Changes to a nanobody against a ParB/Sulfiredoxin domain-containing protein

The target was a ParB/Sulfiredoxin domain-containing protein from the TACK group, possibly a single domain of it.

Target sequence: MIVRPTTENLTTVRRLRSIEYRVFEDSDDIHDLINTEVRRELEADLESMGRDPRDDLLLNSLPKRKWRLEVVSINDVRLNPLILNSSDVKTGRKFAERLTERRLELRKALEARGVVIWPVVLLREDNLLVDGYCRHSTLQEMGIAETYAYVGTTIVR

Starting nanobody, numbered sequentially along the chain: QVQLVESGGGSVQAGGSLRLSCAASGYTSNDYVVAWFRQAPGKGDERVAVIFTGSGWTNYADSVKGRFTISQDNAKNTVYLQMNSLKPEDTALYYCASKDSKGPPGVYDNWGQGTQVTVSS

The two are predicted to dock like this:
């Protein structure tokens, strides 16, 4: 009988100081994560801001990048002000308000060591944060200097 | 319900070629992931090739890179594995698997029965 992969079989837990991360080791599985789950969340974010995902340059670049697991400095990560200052076009609720609520919950869980988190996602060229605003902001508030990230580099031809 | 049917396996001498087919039914869009896996006697499973049918992105295991090519024909909902310059160590049960783009990363929820490839010296 052939054993079929599961998420638990495809990931490991890595520790960086006091923080535990669930990480994919295989680059194809990282590519899958980026171009399915992360892509889907970006599409929802763009739609909530009233934007058409089909025209977004960042979203369209994701499948054309090589993705690798790296350790990065939290202070080098650049946040996108268009996302930080956005509001949901339907409800008017600000991204910053939602972020603050989620940050408080995550910080409590991390301090109690009750959670294993996913790496954040960023672009190599300018360290732009693609996914993980809550995780990044929480670690920064806690004074954590480094984190695991999936880093995407444009493949030059 | 998604169903996968493999074909194209068989016996070939070293240096030869085979083309495997993975016919998928039940997908209505071109946004799914197909991978070819193989299992040789006494070894674990190896993902040898993957294609993201929406974007056309592909990748290969180092052991087959340059010799195997994964491709798609979306009109037929079929994914192919062209295997060239075959070696005896390519002998294995080859099977395709697929996942919806909404499924967990790396977790394939549809699996074919497999097709045997035997490469003799």
């Amino acid at each position: 009988m052939i054993v079929r992969p599961t998420t638990e079989n495809l990931t490991t837990v890595r520790r960086l100081r006091s923080i535990e991360y669930r990480v994919f080791e295989d680059s194809d599985d990282i590519h899958d994560l980026i171009n399915t789950e992360v892509r889907r969340e970006l599409e929802a974010d763009l739609e909530s801001m009233g934007r058409d995902p089909r025209d977004d340059l960042l979203l369209n670049s994701l499948p054309k990048r090589k993705w690798r697991l790296e350790v990065v400095s939290i202070n080098d990560v650049r946040l996108n002000p268009l996302i930080l200052n956005s509001s949901d076009v339907k409800t008017g609720r600000k991204f910053a308000e939602r972020l603050t609520e989620r940050r408080l919950e995550l910080r409590k869980a991390l301090e109690a060591r009750g959670v294993v988190i996913w790496p954040v996602v960023l672009l190599r060229e300018d360290n732009l944060l693609v996914d993980g605003y809550c995780r990044h902001s929480t670690l920064q508030e806690m004074g954590i200097a480094e984190t695991y990230a999936y880093v995407g580099t444009t493949i030059v031809r | 319900q998604v169903q996968l049917v493999e074909s194209g396996g068989g016996s070939v001498q070293a240096g030869g070629s085979l083309r495997l087919s993975c016919a998928a039914s039940g997908y209505t869009s071109n946004d799914y992931v197909v991978a070819w896996f193989r299992q040789a006697p006494g070894k674990g499973d190896e993902r040898v090739a993957v294609i993201f049918t929406g974007s056309g992105w592909t990748n290969y295991a180092d052991s087959v890179k340059g010799r195997f090519t994964i491709s798609q024909d979306n009109a037929k909902n079929t994914v192919y594995l062209q295997m060239n310059s075959l070696k005896p160590e390519d002998t294995a049960l080859y099977y395709c698997a697929s996942k919806d783009s909404k499924g967990p990363p790396g977790v394939y929820d549809n699996w074919g029965q497999g097709t045997q490839v035997t490469v003799s010296s």

All structures and binding outcomes here were predicted computationally, and none was measured.

The first round, P104Y+P105Y, probably impaired binding. In the binder's CDR3, P104 had only grazed the target's T7 and E37, whereas P105 had nestled against F24, D32, L33 and E37. The variant could not be placed reliably on the target. Tyrosines would add bulk and relax the backbone restraint of the prolines, but the loss could not be assigned to either change, and the starting design remained the parent sequence.

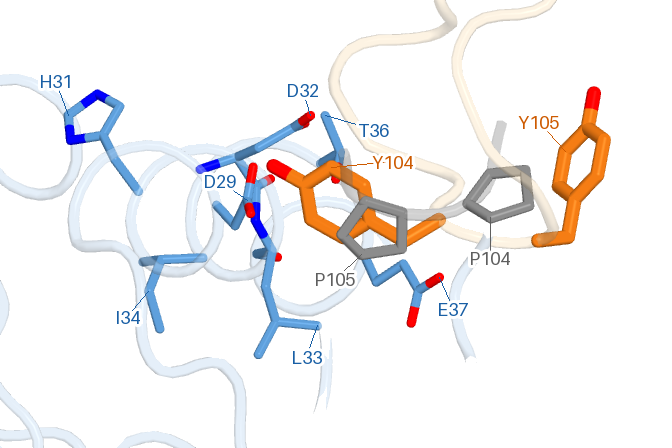
P104Y+P105Y laid onto the parent pose near the target's D32, L33 and E37, with old side chains gray, new ones orange and target residues blue. Each close-up shows one of several predicted models, with close polar atoms joined by dashes; only those that persist from model to model count as bonds in the text.

P105R on its own was also predicted to hurt binding, and was dropped. No dependable pose emerged to replace the proline's packing. An arginine might seem a natural partner for the target's D32 and E37, but this partly hydrophobic spot may suit a compact ring better than a long, charged side chain.

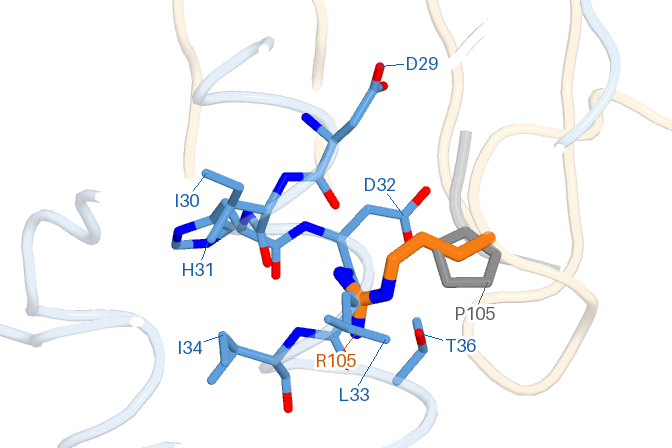
P105R laid onto the parent pose near the target's D29, D32 and L33.

With F52W+W57Y, modelled binding appeared enhanced, and this became the parent sequence. In CDR2, W52 lay against the target's H31 and D32, as the phenylalanine had. Y57 kept the tryptophan's contact with H31 and also reached the target's I155. Moving the larger ring from position 57 to 52 may have improved the fit around that helix, although neither change was tested alone. The gain came even though the binder's K65 now sat near the like-charged K66 of the target.

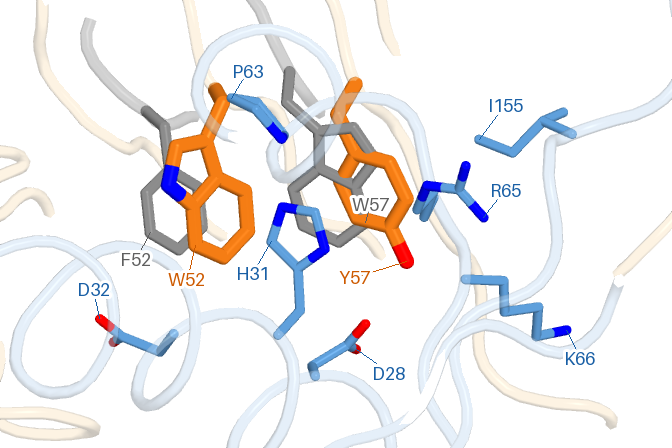
F52W+W57Y beside the target's H31, D32 and I155.

The V50D variant was predicted to be a much weaker binder than the parent sequence and was discarded. V50, in CDR2, had rested against the target's D28, and with aspartate there the complex had no trustworthy pose. The likely cause was repulsion between carboxylates brought close together.

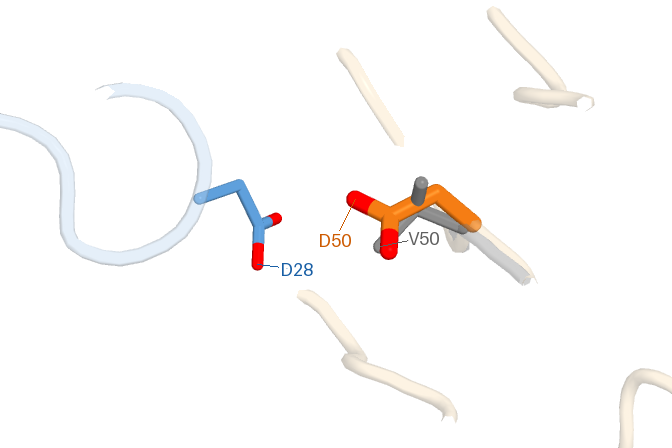
V50D laid onto the parent pose next to the target's D28.

K99P+G103E probably impaired binding severely and was not kept. In CDR3, K99 had packed against the target's D32 and formed a salt bridge with it, while G103 had just brushed D32 and T36. The variant gave no reliable pose. Removing a positive charge and adding a negative one beside an acidic helix was a plausible cause, though either change could also have reshaped the loop.

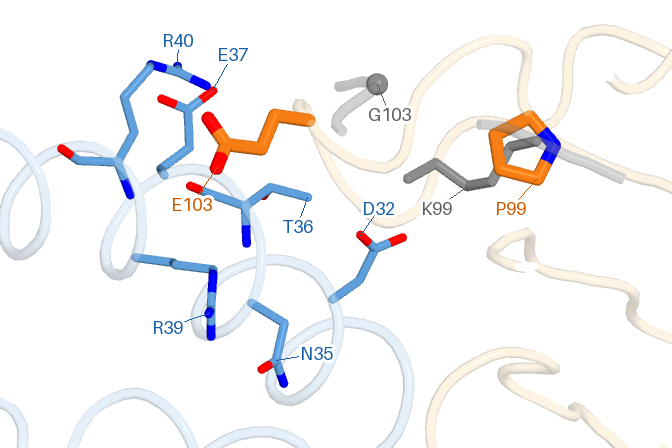
K99P+G103E laid onto the parent pose near the target's D32, T36 and E37.

P104Y alone seemed to hurt predicted binding badly, so the parent sequence stood. The proline had made only glancing contact with the target's T7 and D32, yet the tyrosine variant could not be docked with confidence. Such light contacts did not explain so large a loss. A bulky aromatic ring may simply have been hard to accommodate at this point in the loop.

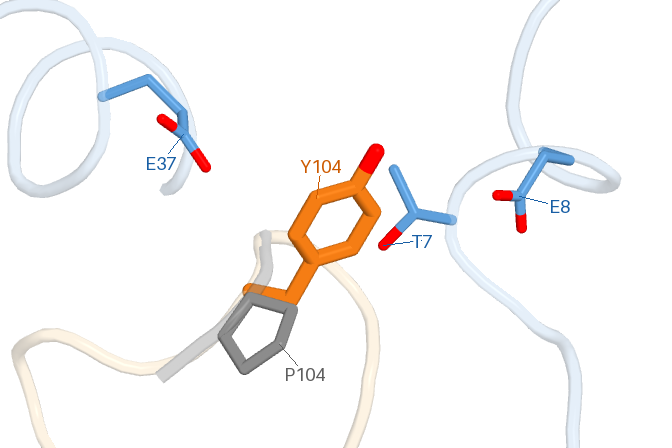
P104Y laid onto the parent pose near the target's T7, E8 and E37.

With W52L+Y57F, computed binding appeared greatly diminished, and the pair was rejected. The binder's W52 had covered the target's H31 and D32, and Y57 had lain against H31 and I155, but no convincing pose survived the changes. Leucine gave up a broad aromatic face and phenylalanine a hydroxyl group, and either loss could have mattered.

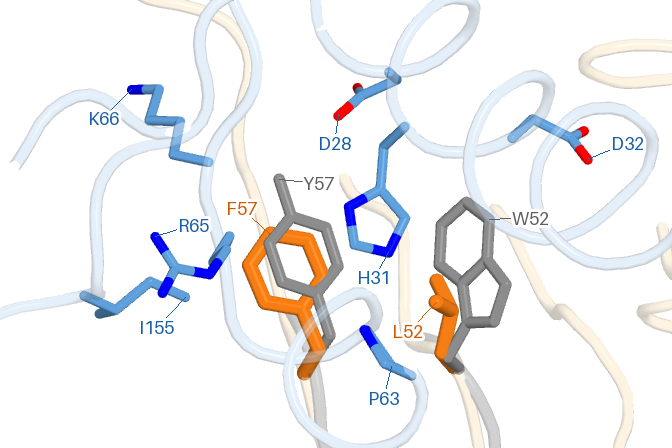
W52L+Y57F laid onto the parent pose near the target's H31, D32 and I155.

The K99I variant was expected to bind far more weakly than the parent sequence and was set aside. Its pose was uncertain. Isoleucine could supply hydrocarbon for packing but could not replace the lysine's salt bridge to the target's D32, which suggested that packing alone was not enough here.

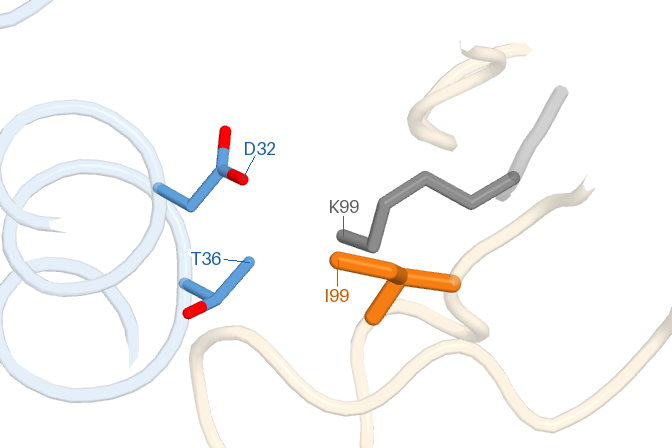
K99I beside the target's D32 and T36.

K99N probably caused a large loss of binding too, again without a reliable pose, and the binder kept K99. Asparagine can donate hydrogen bonds, but it is short and neutral. Taken with the isoleucine result, this pointed to the lysine's charge and reach as what suited the target's D32.

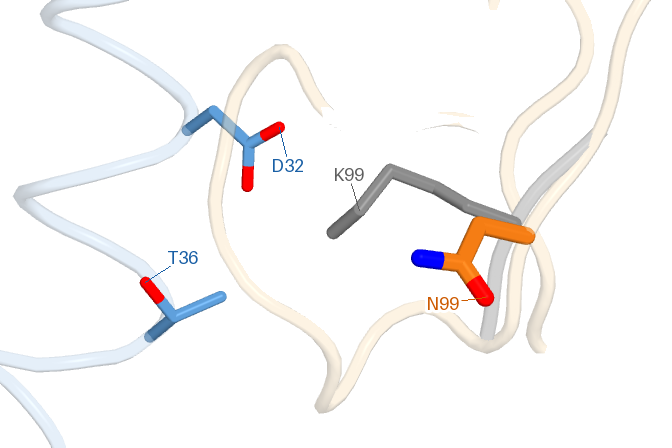
K99N laid onto the parent pose near the target's D32 and T36.

S55A+G103E looked very damaging to predicted binding and went no further. S55, in CDR2, had packed against the target's P63, and G103 had lain lightly against D32 and T36. No credible pose was found. G103E had now appeared in two unfavorable pairs, consistent with an acid being unwelcome near D32, but it was never separated from its partner changes.

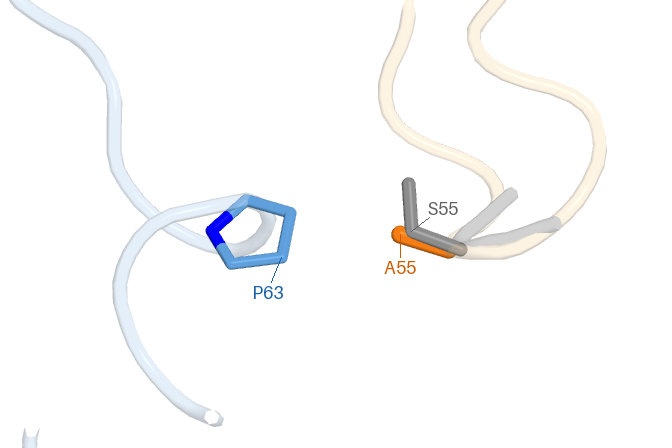
The S55A change of S55A+G103E, beside the target's P63.

In the presence of V50T, modelled binding appeared greatly enhanced, and the variant became the parent sequence. Threonine kept the valine's packing against the target's D28 and added a hydrogen bond to it. The binder's R47 and W52 also settled against D28, and W52 gained a hydrogen bond to the target's D32. Threonine has nearly the shape of valine, so it presumably filled the same space while offering the carboxylate a hydroxyl donor, where aspartate had offered a competing charge.

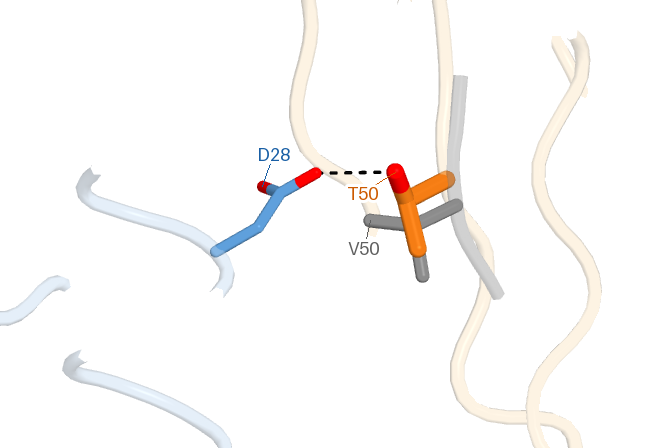
V50T beside the target's D28.

The N59D+S101Q variant was predicted to bind more weakly than the parent sequence and was not retained. N59, in CDR2, had packed on the target's D28 and hydrogen-bonded to S27, D28 and K66, whereas D59 held no consistent contact. In CDR3, S101 had skimmed the target's T36, and Q101 instead packed against E41. The pose shifted, and the binder's Y57 lost the target's I155. Turning an amide donor into an acid next to D28 was a plausible culprit, although the glutamine may have contributed.

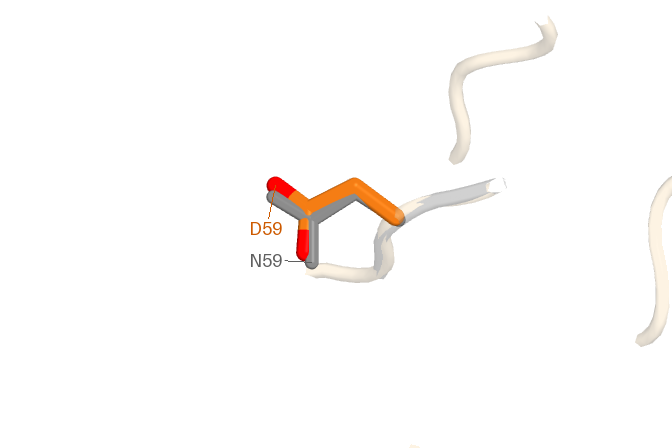
The N59D change of N59D+S101Q, with the old binder laid onto the new pose and no target residue close enough to be drawn.

Y57W+K102A probably impaired binding greatly and was discarded. The binder's Y57 had packed against the target's H31, K66 and I155, while K102 in CDR3 had only grazed T36 and R40. The variant had no dependable pose. Tryptophan had been accommodated at 57 in the starting design, so any trouble from it might have depended on its new neighbors, such as W52. The loss of the lysine could equally have been responsible.

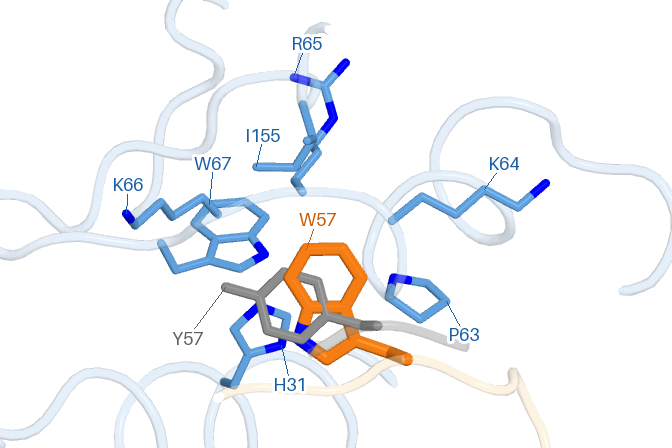
The Y57W change of Y57W+K102A, near the target's H31, K66 and I155.

S55G+S101T seemed to cost a great deal of predicted binding, and the parent sequence was unchanged. G55 touched the target's P63 as lightly as the serine had by then, and T101 made a backbone hydrogen bond to R40 where S101 had brushed T36. Elsewhere, the binder's W52 gained packing on the target's N35, Y57 a hydrogen bond to D28, and P105 a backbone hydrogen bond to T7. However, W52 lost its packing on D28 and its hydrogen bond to D32, and Y57 left K66. This mix of gains and losses did not clearly explain the size of the drop.

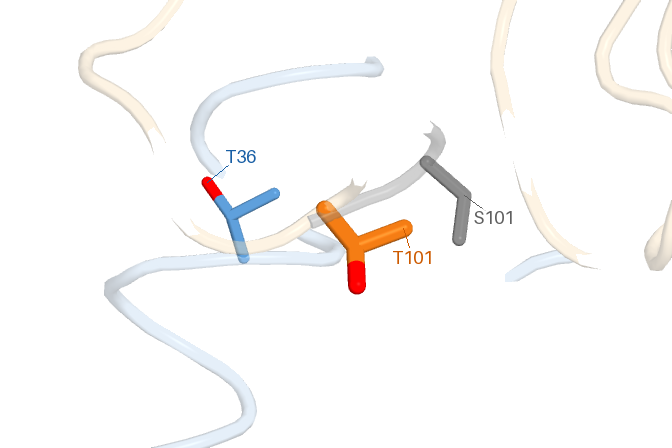
The S101T change of S55G+S101T, near the target's T36.

With S101A+P104K, computed binding appeared enhanced, and this became the parent sequence. A101 lightly touched the target's D32 as well as T36, which the serine had brushed. K104 grazed the target's T7 and D32, where the proline no longer had a steady contact. Meanwhile, the binder's W52 lost its hydrogen bond to D32, and N59 lost its bond to S27. The contacts did not account for the gain. Extra positive charge near an acidic surface or a better-seated loop might have helped, but the changes were not separated.

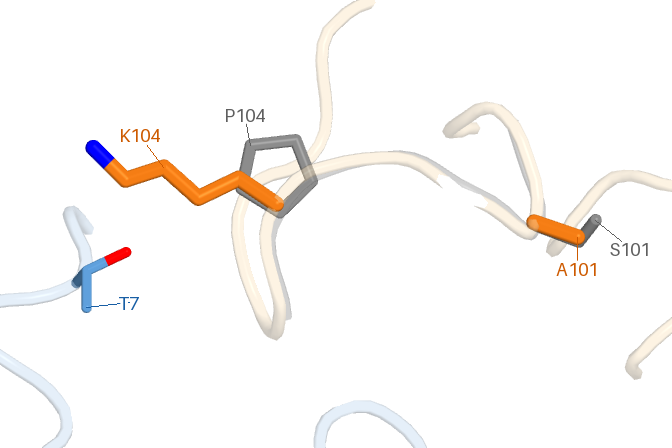
S101A+P104K near the target's T7.

The T50V+W52Y variant was predicted to be a far weaker binder than the parent sequence and was rejected. V50 could not make the threonine's hydrogen bond and only just reached the target's D28, and the binder's R47 also lost its packing there. Y52 still lay against the target's H31 and D32 but gave up the tryptophan's contact with N35. New hydrogen bonds from Y52 to D32, including its backbone, and packing of the binder's S55 on P63 evidently did not compensate. The result agreed with the earlier benefit of V50T, though the smaller ring at 52 may have shared the blame.

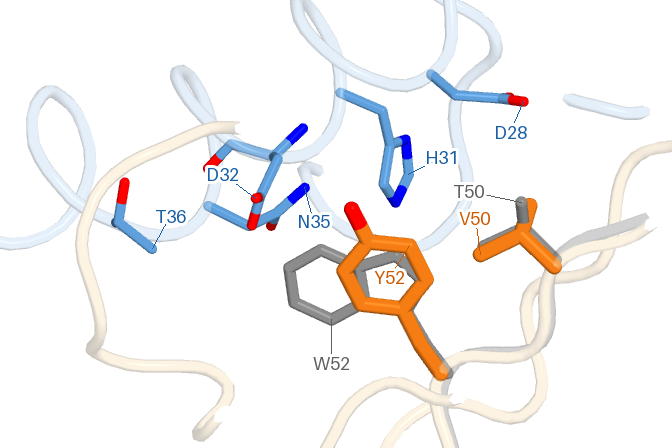
T50V+W52Y beside the target's D28, H31, D32 and N35.

The best design overall carried V50T+F52W+W57Y+S101A+P104K. It had a confidently modelled interface and was predicted to bind far better than the starting nanobody.

Final sequence: QVQLVESGGGSVQAGGSLRLSCAASGYTSNDYVVAWFRQAPGKGDERVATIWTGSGYTNYADSVKGRFTISQDNAKNTVYLQMNSLKPEDTALYYCASKDAKGKPGVYDNWGQGTQVTVSS

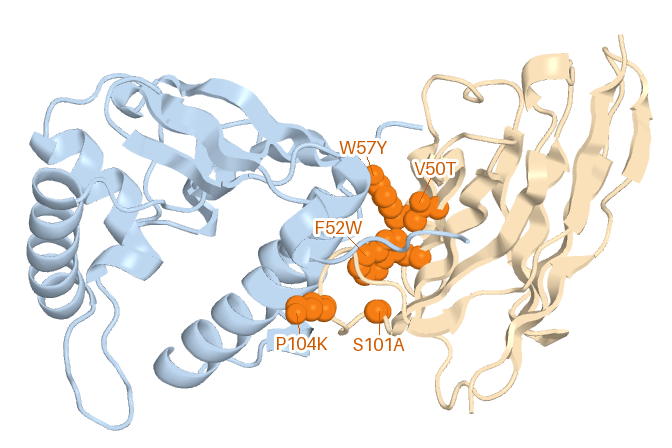
The whole final complex, with the target pale blue, the binder pale orange and the side chains that differ from the start shown as orange spheres.

The predictions favored a binder that met the target's acidic stretch from D26 to D32 with positive charges and hydrogen-bond donors. Around the target's D28, that meant the binder's R47, which formed salt bridges with D26, D28 and D29, a small hydroxyl-bearing threonine at 50, and a neutral amide at 59 that bonded to D28 and K66. The target's D32 was best served by the long, positive K99, with a backbone hydrogen bond from G106.

For packing, the models favored aromatics against the target's H31, with the binder's W52 extending over D32 and N35 and Y57 reaching I155, and a compact P105 against D32, L33 and E37. A101 and K104 were favored as a pair. The binder's K102 backbone bonded to the target's R40, and framework residues Y95 and W111 covered the target's I2, R4 and P5, although these framework positions, like R47 and G106, were never varied.

The predictions argued most directly against an acid at binder position 50, a neutral replacement for K99, tyrosine at 104 and arginine at 105. Acids at 59 or 103, smaller side chains at 52 and replacements for S55 were also disfavored, but only in combination with other changes.